Designing a minibinder against an SH3 domain-containing protein

The target is an SH3 domain-containing protein from Erythrobacteraceae, or possibly one domain of it.

Target sequence: MSRQLSTFIALPALSLLAMPAQAQDDQNPYAVCAQMEDDAARLACFDSTYAEQVVVIAEHEERVATEREEIFGFRERDDEIERAAAEEAAVSATVSEVLRGNRRSQVFLLDNGQLWREIDGSTLRNRVREGWQATVTRHWSGAYEMRFEGRSGYLRVARLR

Starting binder sequence: SDEEEDEEENELLERNPEFRRFFRELARTMRELGFEFDEDNKESESYRPFKKFARKAYRAMNR

The two are predicted to dock like this:
Amino acid sequence: MSRQLSTFIALPALSLLAMPAQAQDDQNPYAVCAQMEDDAARLACFDSTYAEQVVVIAEHEERVATEREEIFGFRERDDEIERAAAEEAAVSATVSEVLRGNRRSQVFLLDNGQLWREIDGSTLRNRVREGWQATVTRHWSGAYEMRFEGRSGYLRVARLR
Amino acid sequence: SDEEEDEEENELLERNPEFRRFFRELARTMRELGFEFDEDNKESESYRPFKKFARKAYRAMNR
């Protein structure tokens, strides 16, 4: 019969919170890595963070492209991305349906779900047809112009939805 | 066929309250833009083209 002495390891509360409220920059995913003193750990941290950031950036770019398409043509919302507007922004889609009203009054459904109407100032005189390939560009003047593959001229347009 | 599409559109109007609301709102928007049509006048030349347009627009937005 042997009695073991139960040795309880004192649990020092080794706080892995090495830095209270310190400068972990949530906008810089590499900030934690830069604080590591061990070279091997620091390199591994940067390598894994880079691999994660490649995915995060690709997902962000996809969301931005979707959001830009959703707000393209709404003048107040387009102004929020005006800093990038030094370059032409454009949307391309197929005309899914056309609703015709009075002369020069056409409303287009694009297959991306956008609704556009023709406004005054168009140079294209042909009636637009379902199936045409459209590209809408925002000009430096703030006007929107819809052009069709294989045709000259354009329609001046305004986004409805 | 055109008749199959027309029946689908009539069924949407009959059975889908969301589509009926969208249909009326779209019609109001078109009238504000100067399109002449009455969504209650099923015999007008503009009614069937508008109904088809509304169905396609509704489906595109709810994809």

All structures here are generated by a model, and every effect on binding is predicted from them rather than measured.

Round 1. The binder changes are Phe22 to Ile, Phe35 to Tyr and Phe53 to Ile. Phe22, in helix 2, grazes target Arg161. Phe35, in the following loop, covers target Leu99 through Gly101 and Ser105 through Val107. Phe53, in helix 3, lies across target Glu97 through Leu99, Val107 through Leu109, and Leu115. This variant is predicted to be a far weaker binder than the starting design, which remains the running best. No reliable bound arrangement emerges. Disturbing two broad packing sites at once is a plausible cause, but the changes cannot be judged separately.

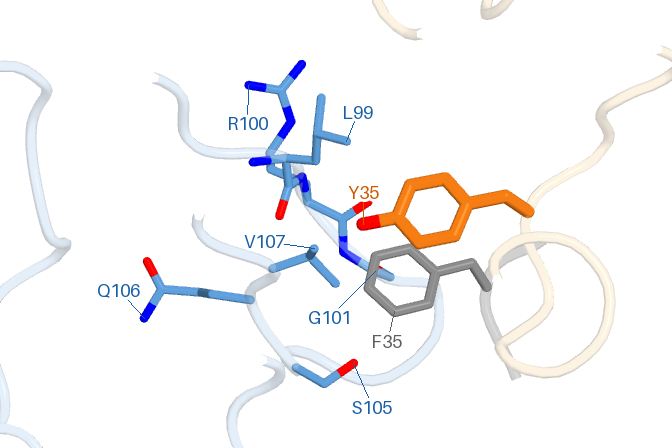
Binder Phe35 to Tyr, with the old side chain gray, the new one orange, and target Leu99 through Gly101 and Ser105 through Val107 blue. These views use one predicted model apiece and draw its polar contacts as dashes; the description keeps to bonds found in a majority of the models.

Round 2. Binder Leu33, resting on target Arg117 and Leu160 from helix 2, changes to Pro, and Ala57, against target Leu109 from helix 3, changes to Met. The resulting design is modelled as a much looser binder than the running best. Pro33 only brushes target Arg117, which binder Glu32 now meets, while Met57 reaches target Leu109, Leu115 and Arg161. Proline may distort the helix, or methionine may crowd a space suited to alanine.

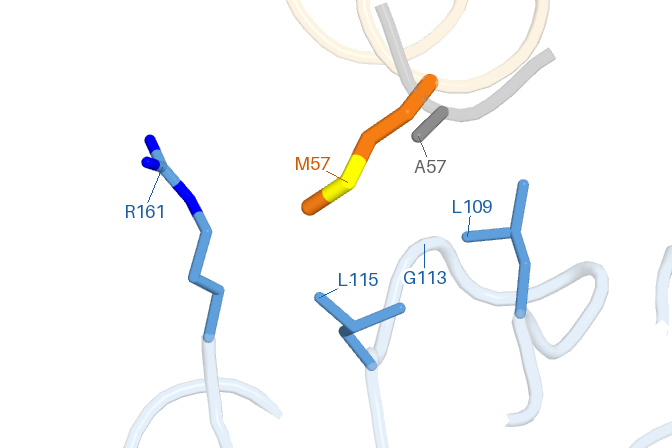
Binder Ala57 to Met, beside target Leu109, Gly113, Leu115 and Arg161.

Round 3. The changes are Phe53 to Leu and Met61 to Arg, both in the binder's helix 3. Phe53 has its broad footprint on the target's strands, and Met61 touches target Arg161. The pair is a predicted gain for binding and is carried forward. Leu53 keeps only target Glu97 and Leu115, Arg61 has no lasting partner in this model, and binder Thr29 gains a hydrogen bond to target Arg161. A smaller side chain at 53 may let the helices settle differently, though neither change is tested alone.

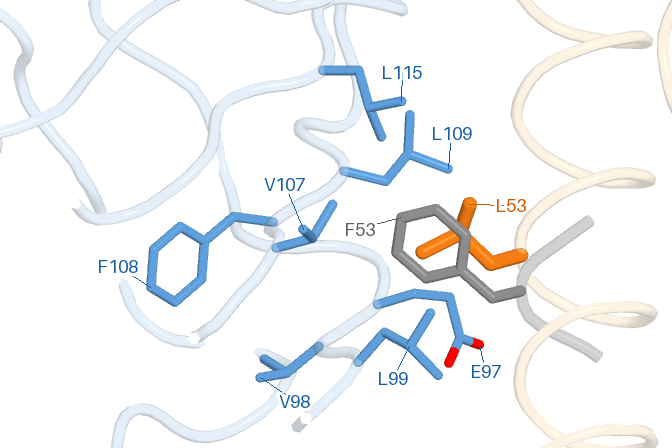
Binder Phe53 to Leu, with target residues including Glu97, Leu99, Val107, Leu109 and Leu115.

Round 4. Binder Ala60, which just reaches target Gly113 from helix 3, changes to Ile. The computed verdict is better binding, and Ile60 joins the running best. It lies against Asp111 and Gly113 of the target. The larger, branched hydrocarbon probably fills space that a methyl group leaves open at this turn in the target chain.

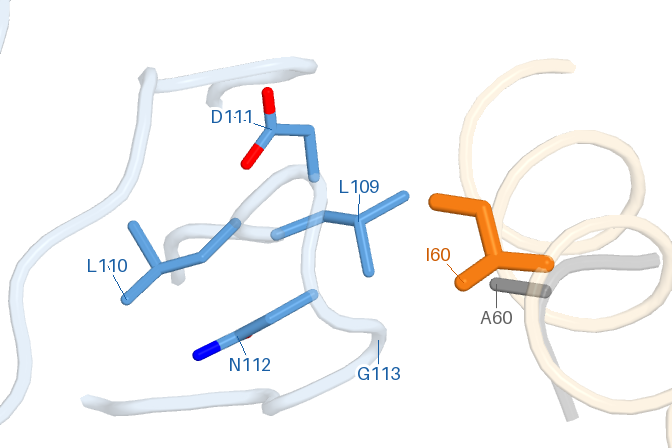
Binder Ala60 to Ile, facing target Leu109 through Gly113.

Round 5. Binder Arg61 changes to Phe. In the model of the current running best, this arginine lies against target Arg161 and hydrogen bonds to its backbone. With Phe61, the binder ends up with far worse predicted binding. The ring contacts target Gly113 and Arg161, and binder Lys52 gains a salt bridge to target Glu97, but binder Thr29 loses its bond to target Arg161. Phenylalanine cannot replace arginine as a hydrogen bond donor, which suggests that packing alone is insufficient at this end of the target chain.

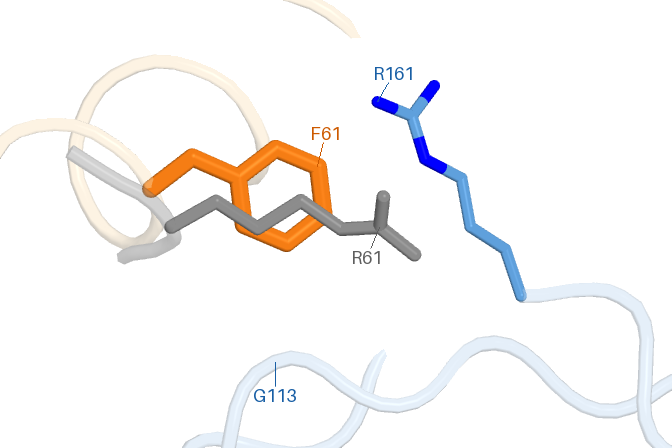
Binder Arg61 to Phe, next to target Gly113 and Arg161.

Round 6. The binder takes Gly34 to Ile and Ala57 to Glu. Gly34 is a loop residue without a regular target partner, and Ala57 sits on target Leu109. This variant is expected to be a far weaker binder than the running best. It cannot be placed on the target with confidence, so there are no new contacts to interpret. A carboxylate beside leucine could be costly to bury, and the loop may need glycine's backbone freedom.

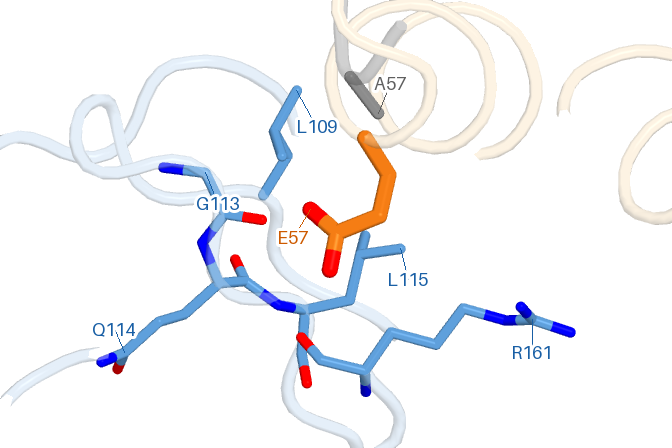
Binder Ala57 to Glu, laid onto the earlier design's pose, near target Leu109, Gly113, Gln114, Leu115 and Arg161.

Round 7. The binder changes are Leu33 to Tyr and Lys56 to Arg. Leu33 touches target Arg117 and Leu160. Lys56, in helix 3, forms salt bridges with target Glu97 and Glu130 and a hydrogen bond to the backbone of target Ser96. The result is a looser predicted binder than the running best. Both new residues keep these partners, and binder Lys52 gains a salt bridge to target Glu97. However, binder Thr29 loses its bond to target Arg161, and binder Phe35 leaves target Arg100. The bulky tyrosine may be nudging its neighbours out of place.

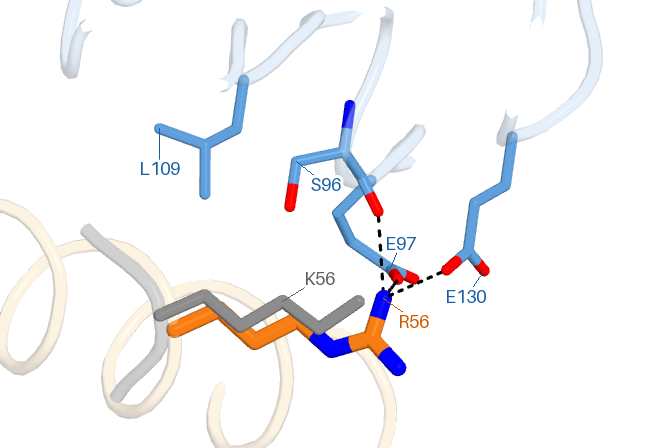
Binder Lys56 to Arg, with target Ser96, Glu97, Leu109 and Glu130.

Round 8. Leu33 to Tyr and Lys56 to Arg are made again from the same starting contacts, now with Pro49 to Ala, at a helix 3 position that skims target Leu99. Taken together, they are a loss for modelled binding. All three positions keep their partners and binder Leu53 adds target Leu99, but the hydrogen bond from binder Thr29 is again missing. Ala49 apparently does not offset the cost of the other two.

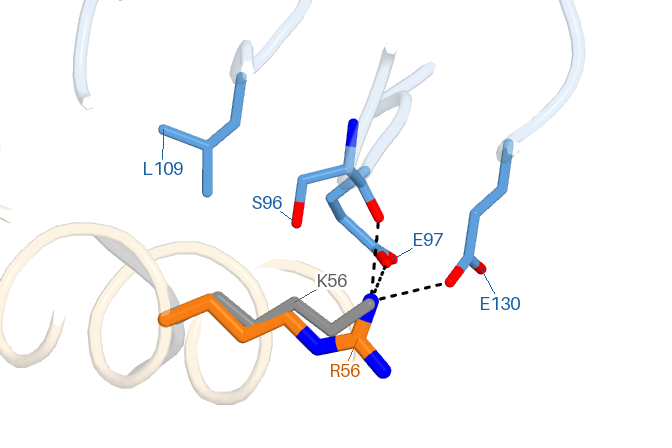
Binder Lys56 to Arg in this variant, among target Ser96, Glu97, Leu109 and Glu130.

Round 9. The binder receives Leu33 to Ile, Phe35 to Ile and Lys52 to Arg. On the target, the first position touches Arg117 and Leu160, the second Leu99 through Gly101 and Val107, and the third Glu97. The prediction is no real difference, so the running best stays. Ile33 keeps both partners, Ile35 retains only target Gly101 and Val107, and Arg52 adds a salt bridge to target Glu97, which may compensate for the lost packing. Binder Thr29 loses its hydrogen bond here too, so that loss need not always mean a poorer design.

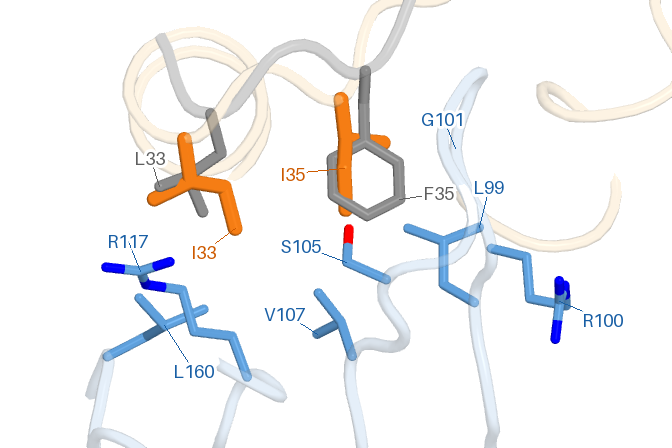
Binder Phe35 to Ile and Leu33 to Ile, with target residues including Leu99, Gly101, Val107, Arg117 and Leu160.

Round 10. The binder changes are Arg31 to Leu, Leu53 to Phe and Lys56 to Arg. Arg31 has no persistent contact, Leu53 meets target Glu97, Leu109 and Leu115, and Lys56 holds target Ser96, Glu97 and Glu130. The binder is computed to bind about as well as before, and none is kept. Phe53 regains its wide footprint, and Arg56 keeps both salt bridges but not the backbone bond, while binder Phe50 loses target Leu99. Gains and losses may cancel, and a wider footprint does not guarantee an advantage.

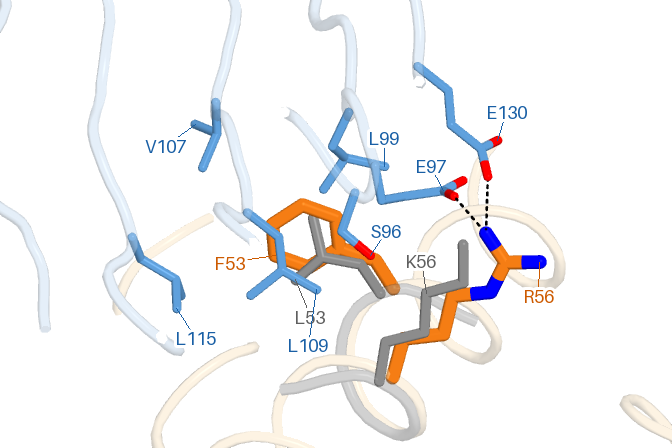
Binder Leu53 to Phe and Lys56 to Arg, with target residues including Glu97, Leu99, Val107, Leu115 and Glu130.

Round 11. Binder Asp2, in helix 1 and out of contact with the target, changes to Glu. The variant is essentially no different from the running best in predicted binding and is set aside. Glu2 also finds no partner, although binder Lys52 gains a salt bridge to target Glu97. Keeping the same charge so far from the interface probably alters little.

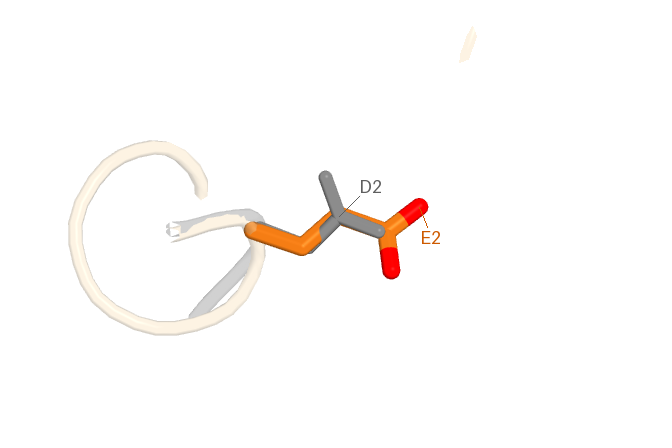
Binder Asp2 to Glu, with no target residue near enough to be drawn.

Round 12. The binder takes Asp2 to Pro, Glu18 to Asp and Met30 to Leu. Only Met30, in helix 2, has a steady partner, target Val107. The resulting design is a tighter predicted binder and becomes the running best. Pro2 and Asp18 stay off the target, and Leu30 lightly touches target Leu99, Val107 and Leu160. Binder Phe35, Glu36 and Arg61 pick up target Ser105, Asn102 and Gly113 respectively, while binder Leu33 and Phe35 shed some other packing. These mixed shifts do not clearly explain the gain.

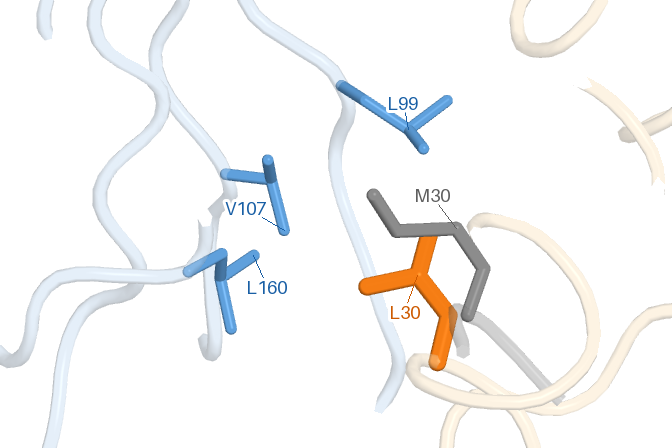
Binder Met30 to Leu, near target Leu99, Val107 and Leu160.

Round 13. Binder Arg61 changes to Val. The arginine now lies against target Gly113 and Arg161 and hydrogen bonds to both backbones, though it is close to the like charge of target Arg159. The change reads as a loss for predicted binding. Val61 holds nothing on the target and binder Thr29 loses its hydrogen bond, despite added packing by binder Leu33 and Leu53. Together with round 5, this suggests that arginine's reach and hydrogen bonds outweigh the nearby repulsion.

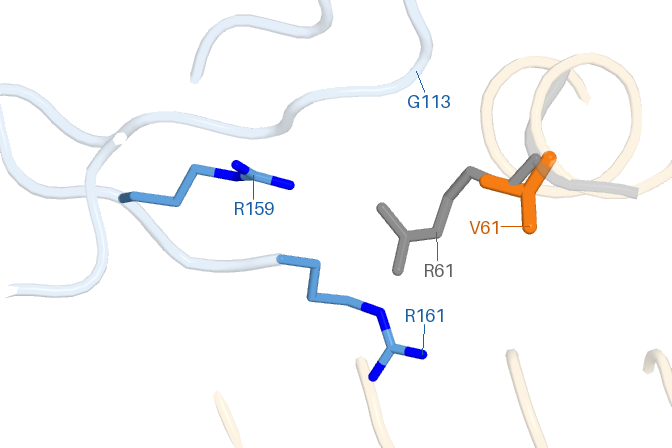
Binder Arg61 to Val, beside target Gly113, Arg159 and Arg161.

Round 14. Binder Thr29, which hydrogen bonds to target Arg161 from helix 2, changes to Trp. The computed verdict is worse binding than the running best. The indole rests on that arginine without the bond, and binder Leu26, Glu36 and Arg61 lose their packing against target Leu115, Asn102 and Gly113 respectively. A large ring probably holds the surrounding surfaces apart where a small polar group fits.

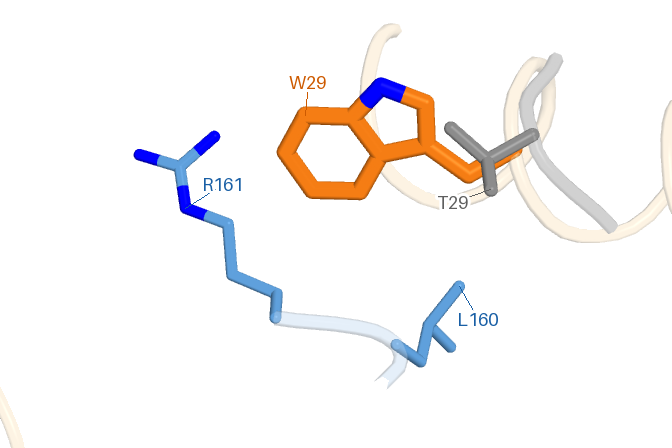
Binder Thr29 to Trp, with target Leu160 and Arg161.

Round 15. The binder changes are Phe22 to Tyr and Phe35 to Val. Phe22 grazes target Leu115, and Phe35 covers target Gly101, Ser105 and Val107. The binder ends up binding far worse in the prediction. Tyr22 brushes target Leu115 and Arg161, and Val35 no longer reaches target Gly101. Binder Leu26 also loses target Leu115, and binder Arg61 loses target Gly113. Valine may be too short for this site, but the similar isoleucine is tolerated in round 9, so the new hydroxyl at 22 may share the blame.

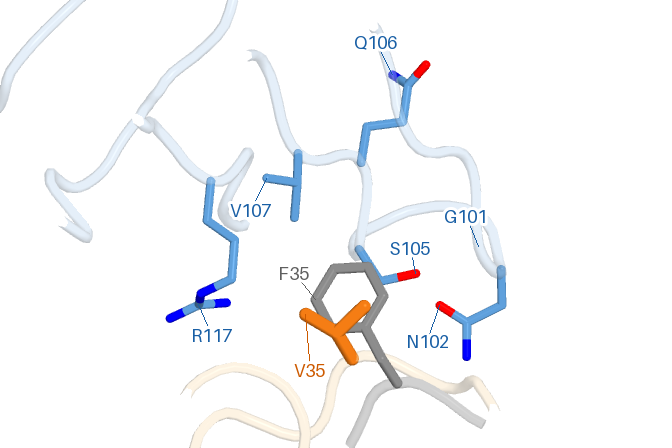
Binder Phe35 to Val, with target residues including Gly101, Ser105 and Val107.

Round 16. The binder receives Leu30 to Tyr, Phe35 to Asn and Ala57 to Met. On the target, the first position skims Leu99, Val107 and Leu160, the second covers Gly101, Ser105 and Val107, and the third meets Leu109. This variant is predicted to be a far weaker binder than the running best. No dependable complex is found. Added bulk at 30 and 57 may obstruct the fit, and a small amide at 35 is probably a poor substitute for a nonpolar ring.

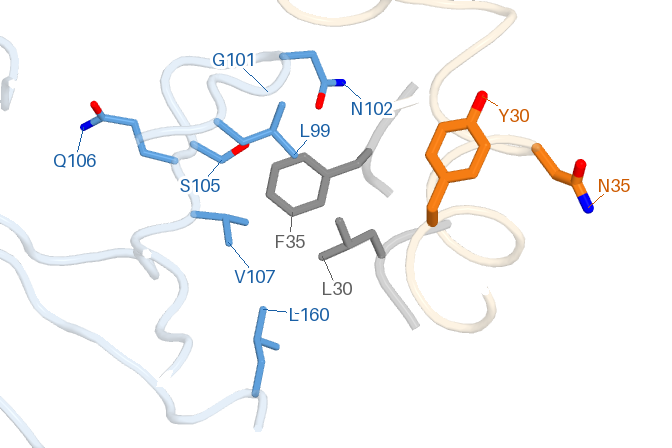
Binder Phe35 to Asn and Leu30 to Tyr, laid onto the earlier design's pose, with target residues including Leu99, Gly101, Ser105, Val107 and Leu160.

Round 17. The binder changes are Phe37 to Ile and Pro49 to Ala. Phe37, in the loop, has no sustained target contact, and Pro49 just touches target Leu99. The resulting design is modelled as a tighter binder than the running best, and both changes are kept. Neither position gains a partner, but binder Phe35 adds target Leu99 and Gln106, and binder Leu53 adds target Leu99, while binder Glu36 and Phe50 each lose a contact. The benefit is probably indirect, through a reshaped loop or a more regular helix 3.

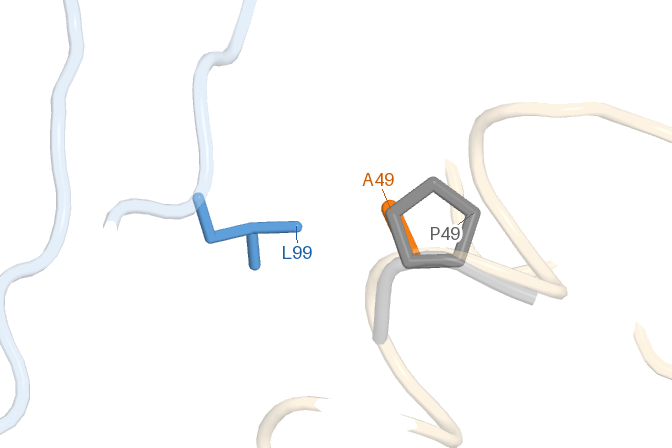
Binder Pro49 to Ala, beside target Leu99.

The round 17 design is the best overall, with a confidently modelled interface and far better predicted binding than the start. It carries Asp2 to Pro, Glu18 to Asp, Met30 to Leu, Phe37 to Ile, Pro49 to Ala, Phe53 to Leu, Ala60 to Ile and Met61 to Arg.

Final binder sequence: SPEEEDEEENELLERNPDFRRFFRELARTLRELGFEIDEDNKESESYRAFKKLARKAYRIRNR

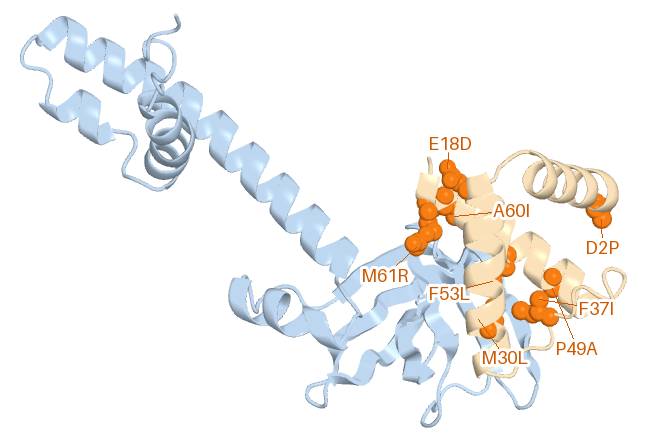
The whole final complex, with the target pale blue, the binder pale orange and the side chains that differ from the start as orange spheres.

The predictions favor a binder that covers the target's nonpolar strand residues Leu99, Val107, Leu109 and Leu115 with well-fitted hydrophobic side chains. Binder Phe35 spreads over one end of this patch, and binder Leu26, Leu53 and Ala57 cover the rest, with no evident need for a ring at 53. Binder Ile60, whose benefit is seen in isolation, extends the packing to target Asp111 through Gly113. An aliphatic residue at binder position 33 suits target Arg117.

Around that patch, the predictions favor polar partners: binder Lys56 for target Glu97 and Glu130, a small hydrogen bonding residue at 29 for target Arg161, and arginine at 61 for the backbones of target Gly113 and Arg161. They argue directly against binder Trp29, Phe61 and Val61. With less certainty, because these changes come only in groups, they also disfavor Pro or Tyr at 33, small or polar residues at 35, and large or charged residues at 57.